# Fitting a nanobody to a DUF6916 protein from Kangiella

A glutamate lies among valine, isoleucine and phenylalanine side chains on the strands of the target, a DUF6916 domain-containing protein from Kangiella. The binder facing it is a 125-residue nanobody. Every structure and outcome here is computed, not measured, and is a prediction however plausible it seems.

Target sequence (possibly a single domain): MTTLNQDIFKNSLNTQFSIQHADDKTQLTLIECSNLTSENVPDYERFSLIFESSDALLSQATYTLEHPAMGNQDLFLVPIHGDEKCFQYEAVINRKIDAA

Starting nanobody: EVQLVESGGGLVQPGGSLRLSCAASGVSSDVFVYGWFRQAPGKGREFVATHRDIFDYIRTNYADSVKGRFTISRDNAGNSVYLQMNSLRAEDTAVYYCLFIEFTDSGTFPYADYWGQGTQVTVSS

Predicted structure:
Amino acid sequence: MTTLNQDIFKNSLNTQFSIQHADDKTQLTLIECSNLTSENVPDYERFSLIFESSDALLSQATYTLEHPAMGNQDLFLVPIHGDEKCFQYEAVINRKIDAA
Amino acid sequence: EVQLVESGGGLVQPGGSLRLSCAASGVSSDVFVYGWFRQAPGKGREFVATHRDIFDYIRTNYADSVKGRFTISRDNAGNSVYLQMNSLRAEDTAVYYCLFIEFTDSGTFPYADYWGQGTQVTVSS
């Protein structure tokens, strides 16, 4: 029912996602959703999500993220930044746009 | 299958420079993510630098502690990733690990977790 496009993620900015597979409960906050859609690829919606966590550094991998508005979503997270306080991760979505 | 080999580590004085190399083989995708992490004795693994080049989306990120001193790059003709480290400090002493991620062109999120074996960098006065 719910389309998992940029808008649902933008409406979830500054909310927490939980990793379902971690031994410890890991909380991630969605802090950025950026449009990457190109007119050269009109059949795809592309966007970037940046998550921030104060928990220990996660290896890049696919994680199942749980969110009240979206349920469980499998996202490939890549660590892209970090300091003594937190780490940031990026997921890139390349979603086929339905013609109908 | 992607295989990674790090090289270029060694002993260097503070203020010196080193260039780390990561040779990747088995790359089959035109979508790449590569990066460097490090681990000092008694500490957890630390982010150093990443570069993402996905569908002409290009992002390069550096840890604040290395910005302006370290540069990540890639050989366009080959499967080598580099980390140029200038103005080295004692706190840069660590084992450095190369990261290389291959995406498939199927439009799904790939599952790949490749790390190199590491190369030791020691900065000592």
């Amino acid at each position: 029912m719910t389309t998992l496009n940029q808008d649902i993620f933008k409406n979830s900015l500054n909310t927490q996602f939980s990793i379902q597979h971690a031994d410890d409960k890991t909380q991630l906050t969605l802090i950025e959703c950026s449009n990457l859609t190109s007119e050269n690829v009109p059949d795809y919606e592309r966007f970037s999500l940046i998550f921030e966590s104060s928990d220990a550094l996660l290896s890049q991998a696919t994680y199942t993220l749980e969110h009240p508005a979206m349920g469980n979503q499998d996202l490939f997270l890549v660590p892209i930044h970090g300091d003594e306080k937190c780490f940031q991760y990026e997921a890139v979505i390349n979603r086929k746009i339905d013609a109908a | 299958e992607v295989q990674l080999v790090e090289s270029g580590g060694g002993l260097v004085q503070p203020g010196g420079s080193l260039r780390l190399s990561c040779a990747a083989s088995g790359v089959s995708s035109d979508v790449f993510v590569y990066g460097w992490f490090r681990q000092a004795p008694g500490k957890g693994r630390e982010f150093v630098a990443t570069h993402r080049d996905i569908f002409d989306y290009i992002r390069t990120n550096y840890a604040d502690s290395v910005k302006g001193r370290f540069t990540i790059s890639r050989d366009n003709a080959g499967n080598s990733v580099y980390l140029q480290m200038n103005s080295l400090r004692a706190e840069d002493t660590a084992v450095y690990y190369c990261l290389f991620i291959e995406f498939t062109d199927s439009g799904t999120f790939p599952y790949a977790d490749y790390w190199g074996q590491g190369t030791q960098v020691t900065v000592s006065s």

Numbering is sequential along each chain rather than following an antibody scheme.

At the start, the binder's CDR2 pairs R52 with that glutamate, target E90, and sets I54, F55 and Y57 against target V92, R46, N94 and L36. Framework residues cover target L57 and P79 to H81, while CDR3 meets target Q60, F76, V78, V92 and I93. Each variant is made from, and compared with, the best design so far, called the baseline.

## 1. G107Q

Introducing G107Q into CDR3 lowers the predicted affinity. The glycine only grazes target N94, and the variant cannot be placed reliably, leaving the cause unclear. The baseline stands.

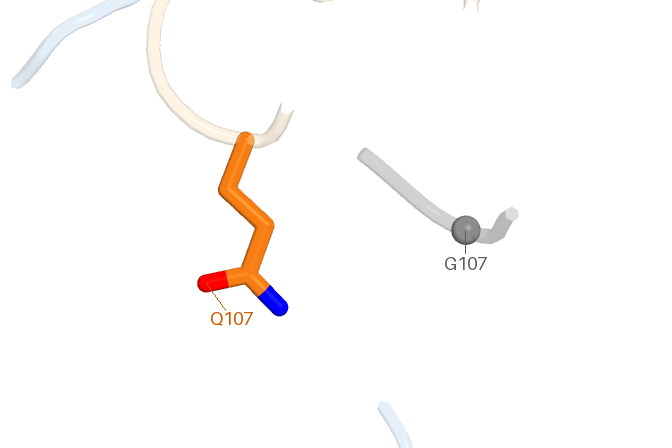
G107Q overlaid on the earlier pose, with the old side chain gray and the new one orange; target residues, blue in these close-ups, are too distant to appear. These views use one predicted model apiece and draw its polar contacts as dashes; the text counts only contacts that most of the models share.

## 2. F109Q/A112S

Following F109Q/A112S in CDR3, the binder is expected to bind more weakly. F109 rests on target V92 and I93, and A112 brushes target Q60 and F76. Both replacements are more polar and may suit these largely hydrophobic partners less well, but the new pose is uncertain and neither mutation can be singled out. Both are dropped.

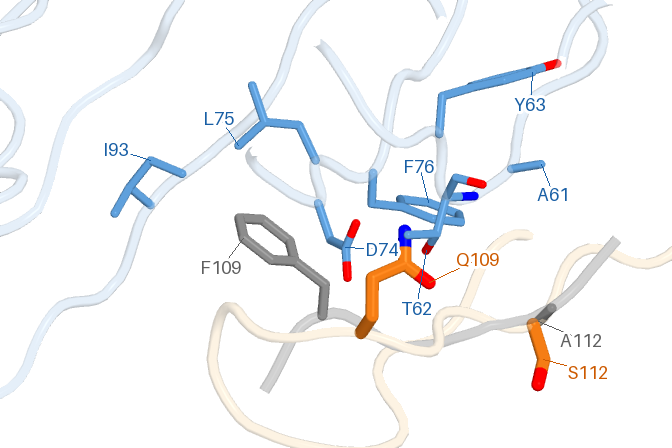
F109Q/A112S overlaid on the earlier pose, near target L75, F76 and I93.

## 3. D113T

The D113T variant underperforms the baseline in the model. CDR3's D113 hydrogen-bonds to target Q60, and threonine, branched and uncharged, may be a poor substitute. No dependable pose is available to confirm this, and aspartate stays.

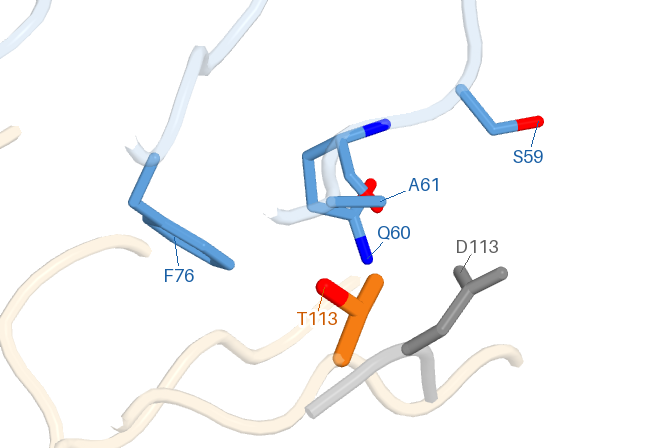
D113T overlaid on the earlier pose, near target Q60 and F76.

## 4. V33Y

Introducing V33Y into CDR1 raises the predicted affinity. Valine scarcely reaches target V78, whereas tyrosine lies against it and hydrogen-bonds to target E90. A ring tipped with a hydroxyl plausibly suits this pairing of hydrophobic and acidic neighbours. The pose also shifts, and binder Y57 gains a hydrogen bond to the backbone of target T37. This variant becomes the baseline.

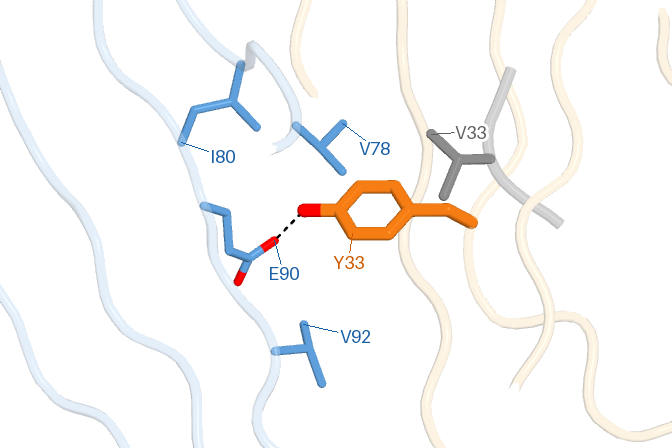
V33Y with target V78, I80, E90 and V92.

## 5. R52S

Following R52S in CDR2, modelled binding is weaker. Arginine leans on target L36 and forms a salt bridge with target E90, which the short, neutral serine hardly reaches. Binder Y57 also loses its backbone hydrogen bond. Length and positive charge both appear useful here, and R52 stays.

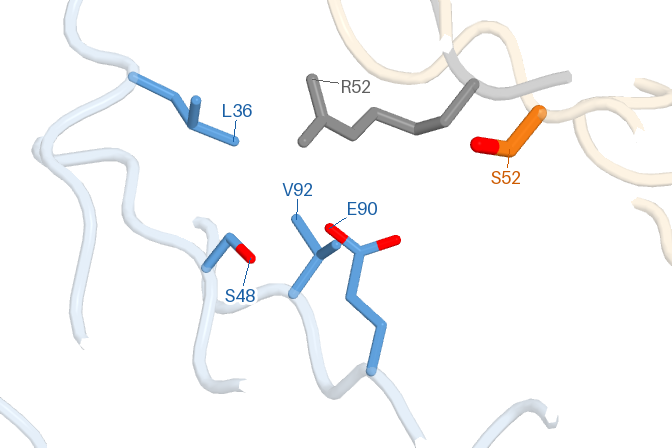
R52S with target L36, S48 and E90.

## 6. F32L/Y57M/I101L

F32L/Y57M/I101L is predicted to underperform the baseline. In CDR1, leucine loses F32's contact with target V92. In CDR2, methionine keeps target L36 but gives up N35 and the hydrogen bond to T37. CDR3's L101 retains target F76 and V78 and adds Q60, while binder T50 engages target I80. The lost aromatic contacts may outweigh these gains, though the mutations cannot be separated. None is kept.

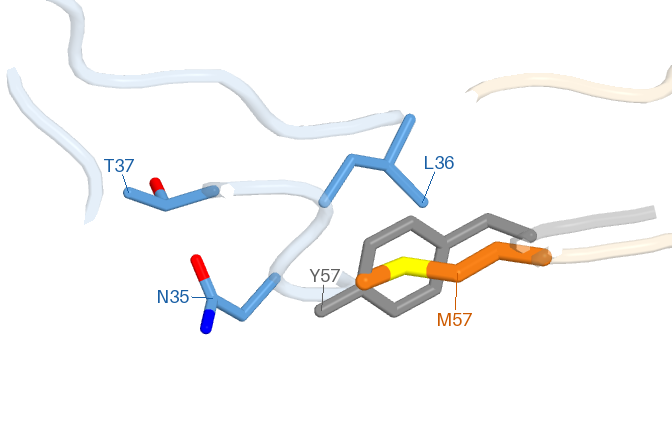
Y57M with target N35, L36 and T37.

## 7. Y111N

Introducing Y111N into CDR3 leaves the predicted affinity about the same. Tyrosine contacts target F76 and hydrogen-bonds to the backbone of target V92, while asparagine finds no lasting partner. The pose shifts, however, bringing binder F47 onto target G82 and binder T50 onto target I80, with a backbone hydrogen bond. These gains may offset the loss. The baseline keeps Y111.

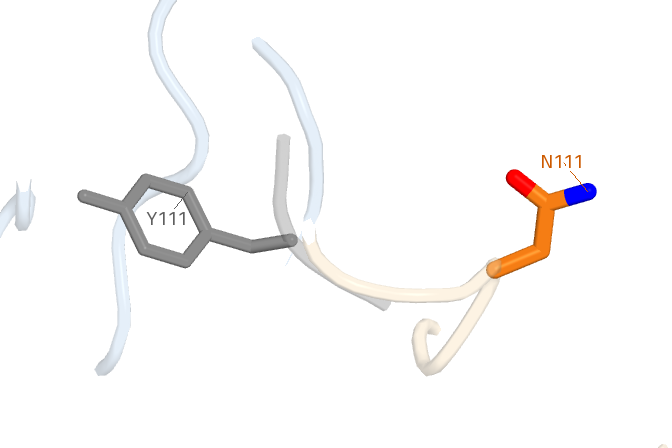
Y111N, with the old binder overlaid on the new pose and no target residue close enough to draw.

## 8. F32Y/F109Q

Following F32Y/F109Q, the binder is expected to bind more strongly. The mutated residues' own contacts do not explain why: position 32 exchanges target V92 for a light touch on F76 and V78, and position 109 leaves target L75, its partner in this pose. Binder Y33 meanwhile moves its hydrogen bond from target E90 to the backbone of P79.

Both mutations are carried forward. F109Q also appeared in variant 2, so its effect may depend on the accompanying mutation or the pose.

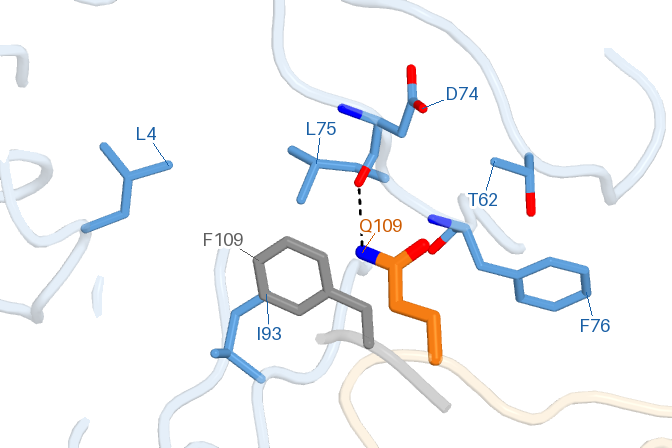
F109Q with target L75, F76 and I93.

## 9. F55E/Y57M/F103Y

F55E/Y57M/F103Y falls far below the baseline in the model. CDR2's F55 spans target L36, R46 and N94, and glutamate replaces that coverage with a salt bridge to R46. M57 keeps target L36, but CDR3's Y103 loosens its contact with target N94, and binder Y111 loses its backbone hydrogen bond.

Even with another new salt bridge, from binder R59 to target E90, charge pairing apparently fails to repay these losses. No single mutation can be blamed, and all are discarded.

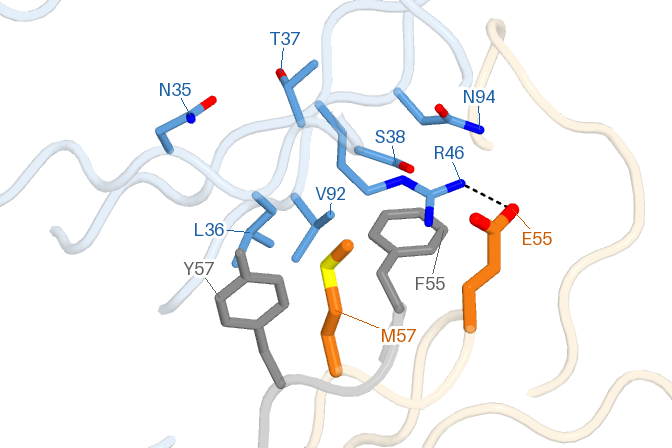
F55E/Y57M with target L36, R46 and N94.

## 10. D113L

Introducing D113L sharply lowers the predicted affinity. Leucine reaches target F76 but cannot reproduce aspartate's hydrogen bond to target Q60. Binder L99 also leaves Q60, binder I101 leaves target V78, and binder Y33 loses its backbone hydrogen bond. Together with D113T, this suggests that the aspartate helps anchor the interface, and it stays.

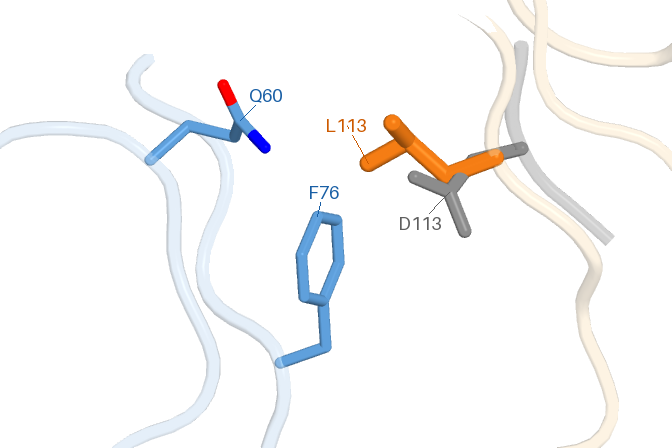
D113L with target Q60 and F76, the old binder overlaid on the new pose.

## 11. Y32M/I101Y/D105I

Following Y32M/I101Y/D105I, predicted binding is weaker. M32 makes no persistent contact, and Y101 keeps target F76 and V78 but loses Q60. In CDR3, D105 only skims target Y44 and N94, whereas I105 meets target V41 and hydrogen-bonds through its backbone to N94. Binder Y33, Y111 and D113 all lose hydrogen bonds, which may outweigh that local gain. The baseline stands.

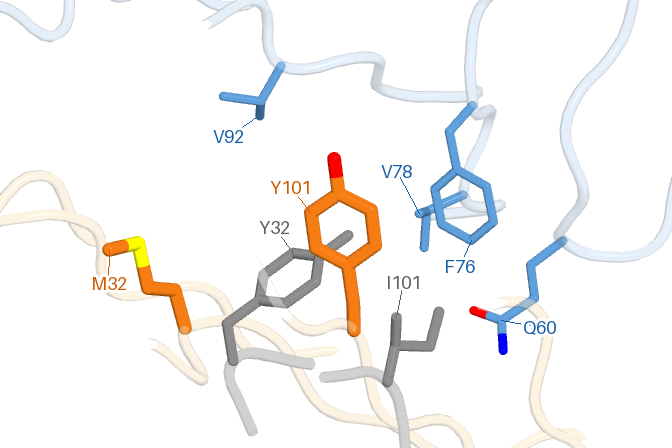
I101Y and Y32M with target Q60, F76, V78 and V92.

## 12. D105M

D105M alone is computed to underperform the baseline. Methionine merely brushes target Y44, and binder D113 sits less snugly against target Q60. These small changes explain little, although a hydrophobic side chain left mostly unburied could be a liability. D105 stays.

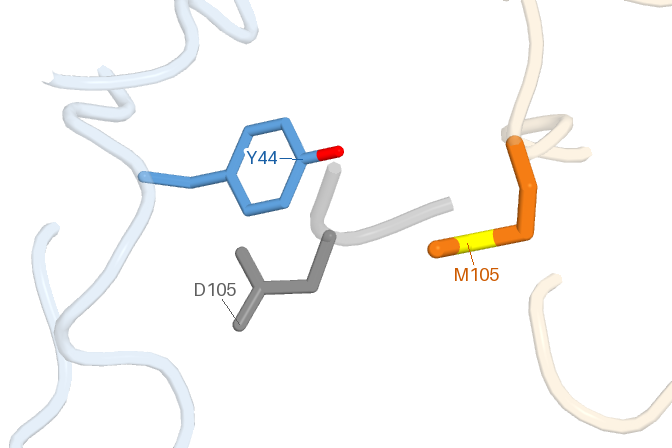
D105M with target Y44, the old binder overlaid on the new pose.

## 13. G107E

Introducing G107E raises the predicted affinity. Glycine grazes target N94, and glutamate has no stable partner, so any benefit seems indirect: binder Y32 gains target V92, and binder T50 and R52 settle on target I80. The similarly sized glutamine fared worse in variant 1, so charge or the altered baseline may matter. G107E is carried forward.

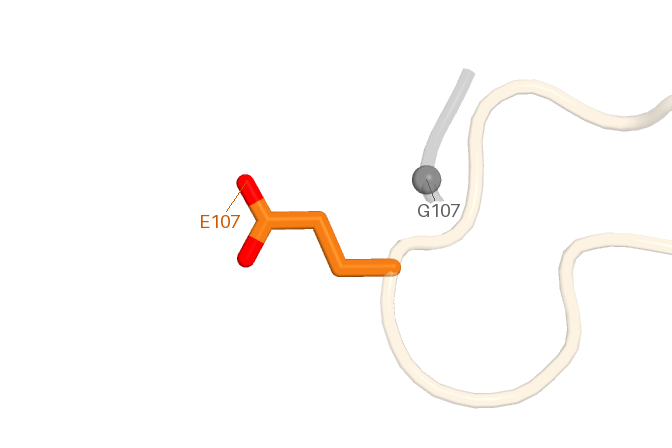
G107E, with no target residue close enough to draw.

## 14. Y33M/Y111N

Following Y33M/Y111N, the binder is expected to bind much more weakly. M33 still touches target V78 and N111 touches target F76, but the tyrosines' hydrogen bonds to the backbones of target P79 and V92 disappear. Binder T50 and R52 also leave target I80. Since Y111N alone was neutral, suspicion falls on Y33M, though that comparison used an earlier baseline. Both tyrosines stay.

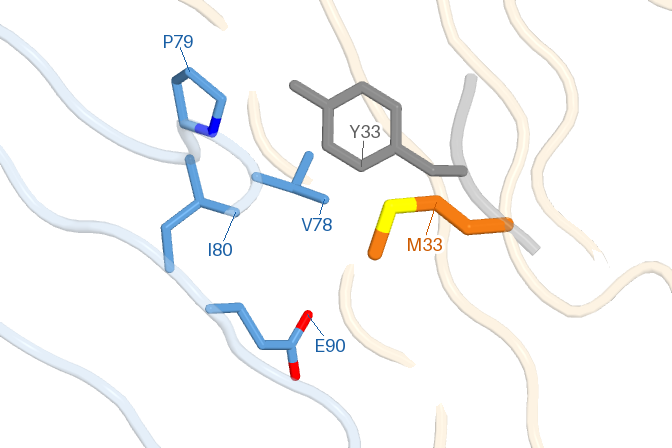
Y33M with target V78, P79, I80 and E90.

## 15. S28T

S28T in CDR1 underperforms the baseline in the model. Neither residue holds a contact with the target. Binder N61 engages target I80, but binder Y32, F47 and T50 lose target V92, P79 and I80 respectively. How an added methyl group would cause this is unclear, and serine stays.

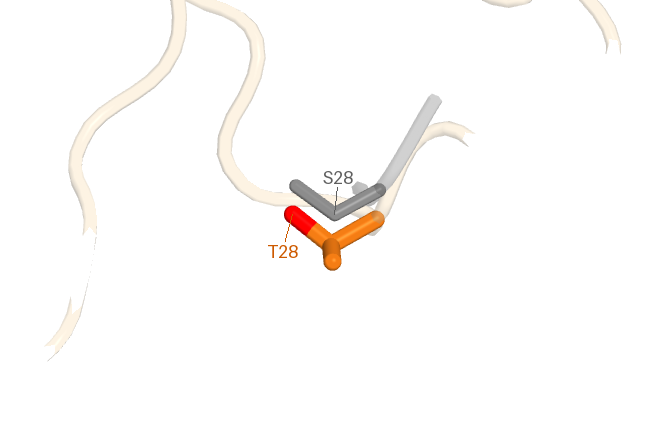
S28T, with no target residue close enough to draw.

## 16. S106V

Introducing S106V into CDR3 lowers the predicted affinity. Neither side chain engages the target steadily. Despite gains elsewhere, binder Y32, R52 and I54 lose target V92, I80 and L36 respectively. Branched valine might reshape the loop, but the contacts do not establish this. The mutation is dropped.

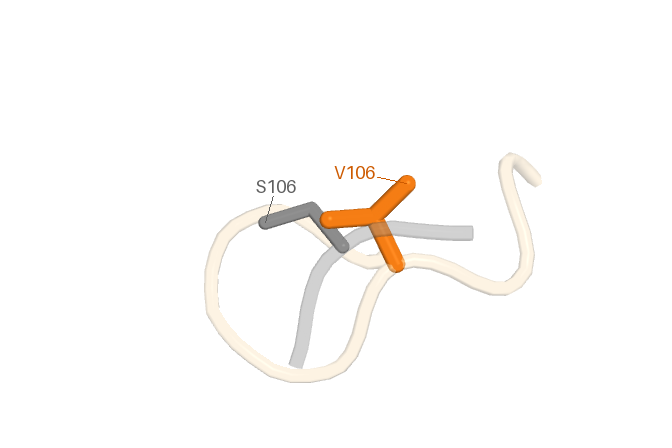
S106V, with no target residue close enough to draw.

## 17. D53N/Y57F/P110S

Following D53N/Y57F/P110S, modelled binding is stronger. CDR2's position 53 and CDR3's position 110 have no regular target partners before or after, and F57 keeps tyrosine's contact with target L36. Binder Y32 gains target V78 and a hydrogen bond to E90, and binder N61 meets target I80, although binder Y111 loses its backbone hydrogen bond and W115 leaves target Q60.

Removing a charge near the acidic E90 or freeing the loop from proline could help, but no mutation is isolated. All three are kept.

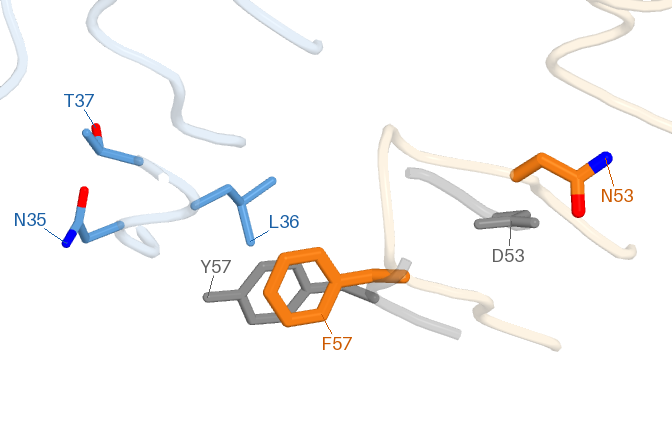
Y57F and D53N with target N35, L36 and T37.

## What the predictions favor

The best design is variant 17, which carries F32Y/V33Y/D53N/Y57F/G107E/F109Q/P110S. It is predicted to bind far better than the starting nanobody, with a confidently modelled interface.

Final nanobody: EVQLVESGGGLVQPGGSLRLSCAASGVSSDVYYYGWFRQAPGKGREFVATHRNIFDFIRTNYADSVKGRFTISRDNAGNSVYLQMNSLRAEDTAVYYCLFIEFTDSETQSYADYWGQGTQVTVSS

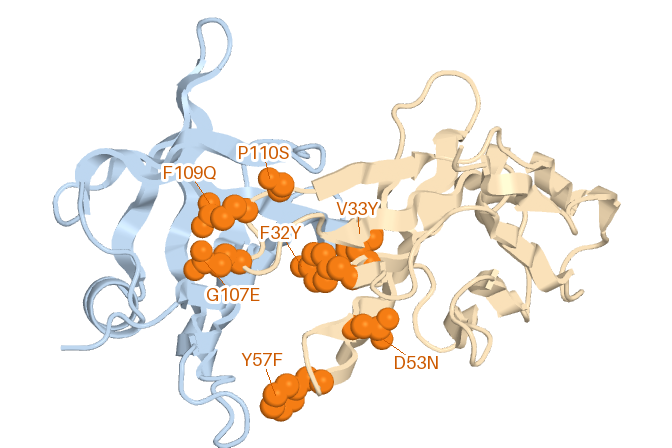
The final complex, with the target pale blue, the binder pale orange and side chains that differ from the start shown as orange spheres.

The predictions favor a binder that covers the target's hydrophobic strands while satisfying the polar groups among them. Tyrosines at binder positions 32 and 33 do both, resting on target V78 and hydrogen-bonding to E90 and the P79 backbone respectively. Target E90 suits long, positive partners, here binder R52 and R59, and target Q60 suits the aspartate at binder position 113.

Around these anchors, binder F55 and F57 cover target L36, binder F47 covers target I80 to G82, and binder I101, F103 and Y111 gather on target F76. In the final model, binder residues 106 to 108 also hydrogen-bond along target V92, N94 and K96.

The predictions discourage shortening R52, replacing D113, or placing hydrophobic side chains at binder positions 105 and 106. With less certainty, since other mutations came alongside, they also discourage giving up the rings at binder positions 32, 33 and 55, even for a new salt bridge.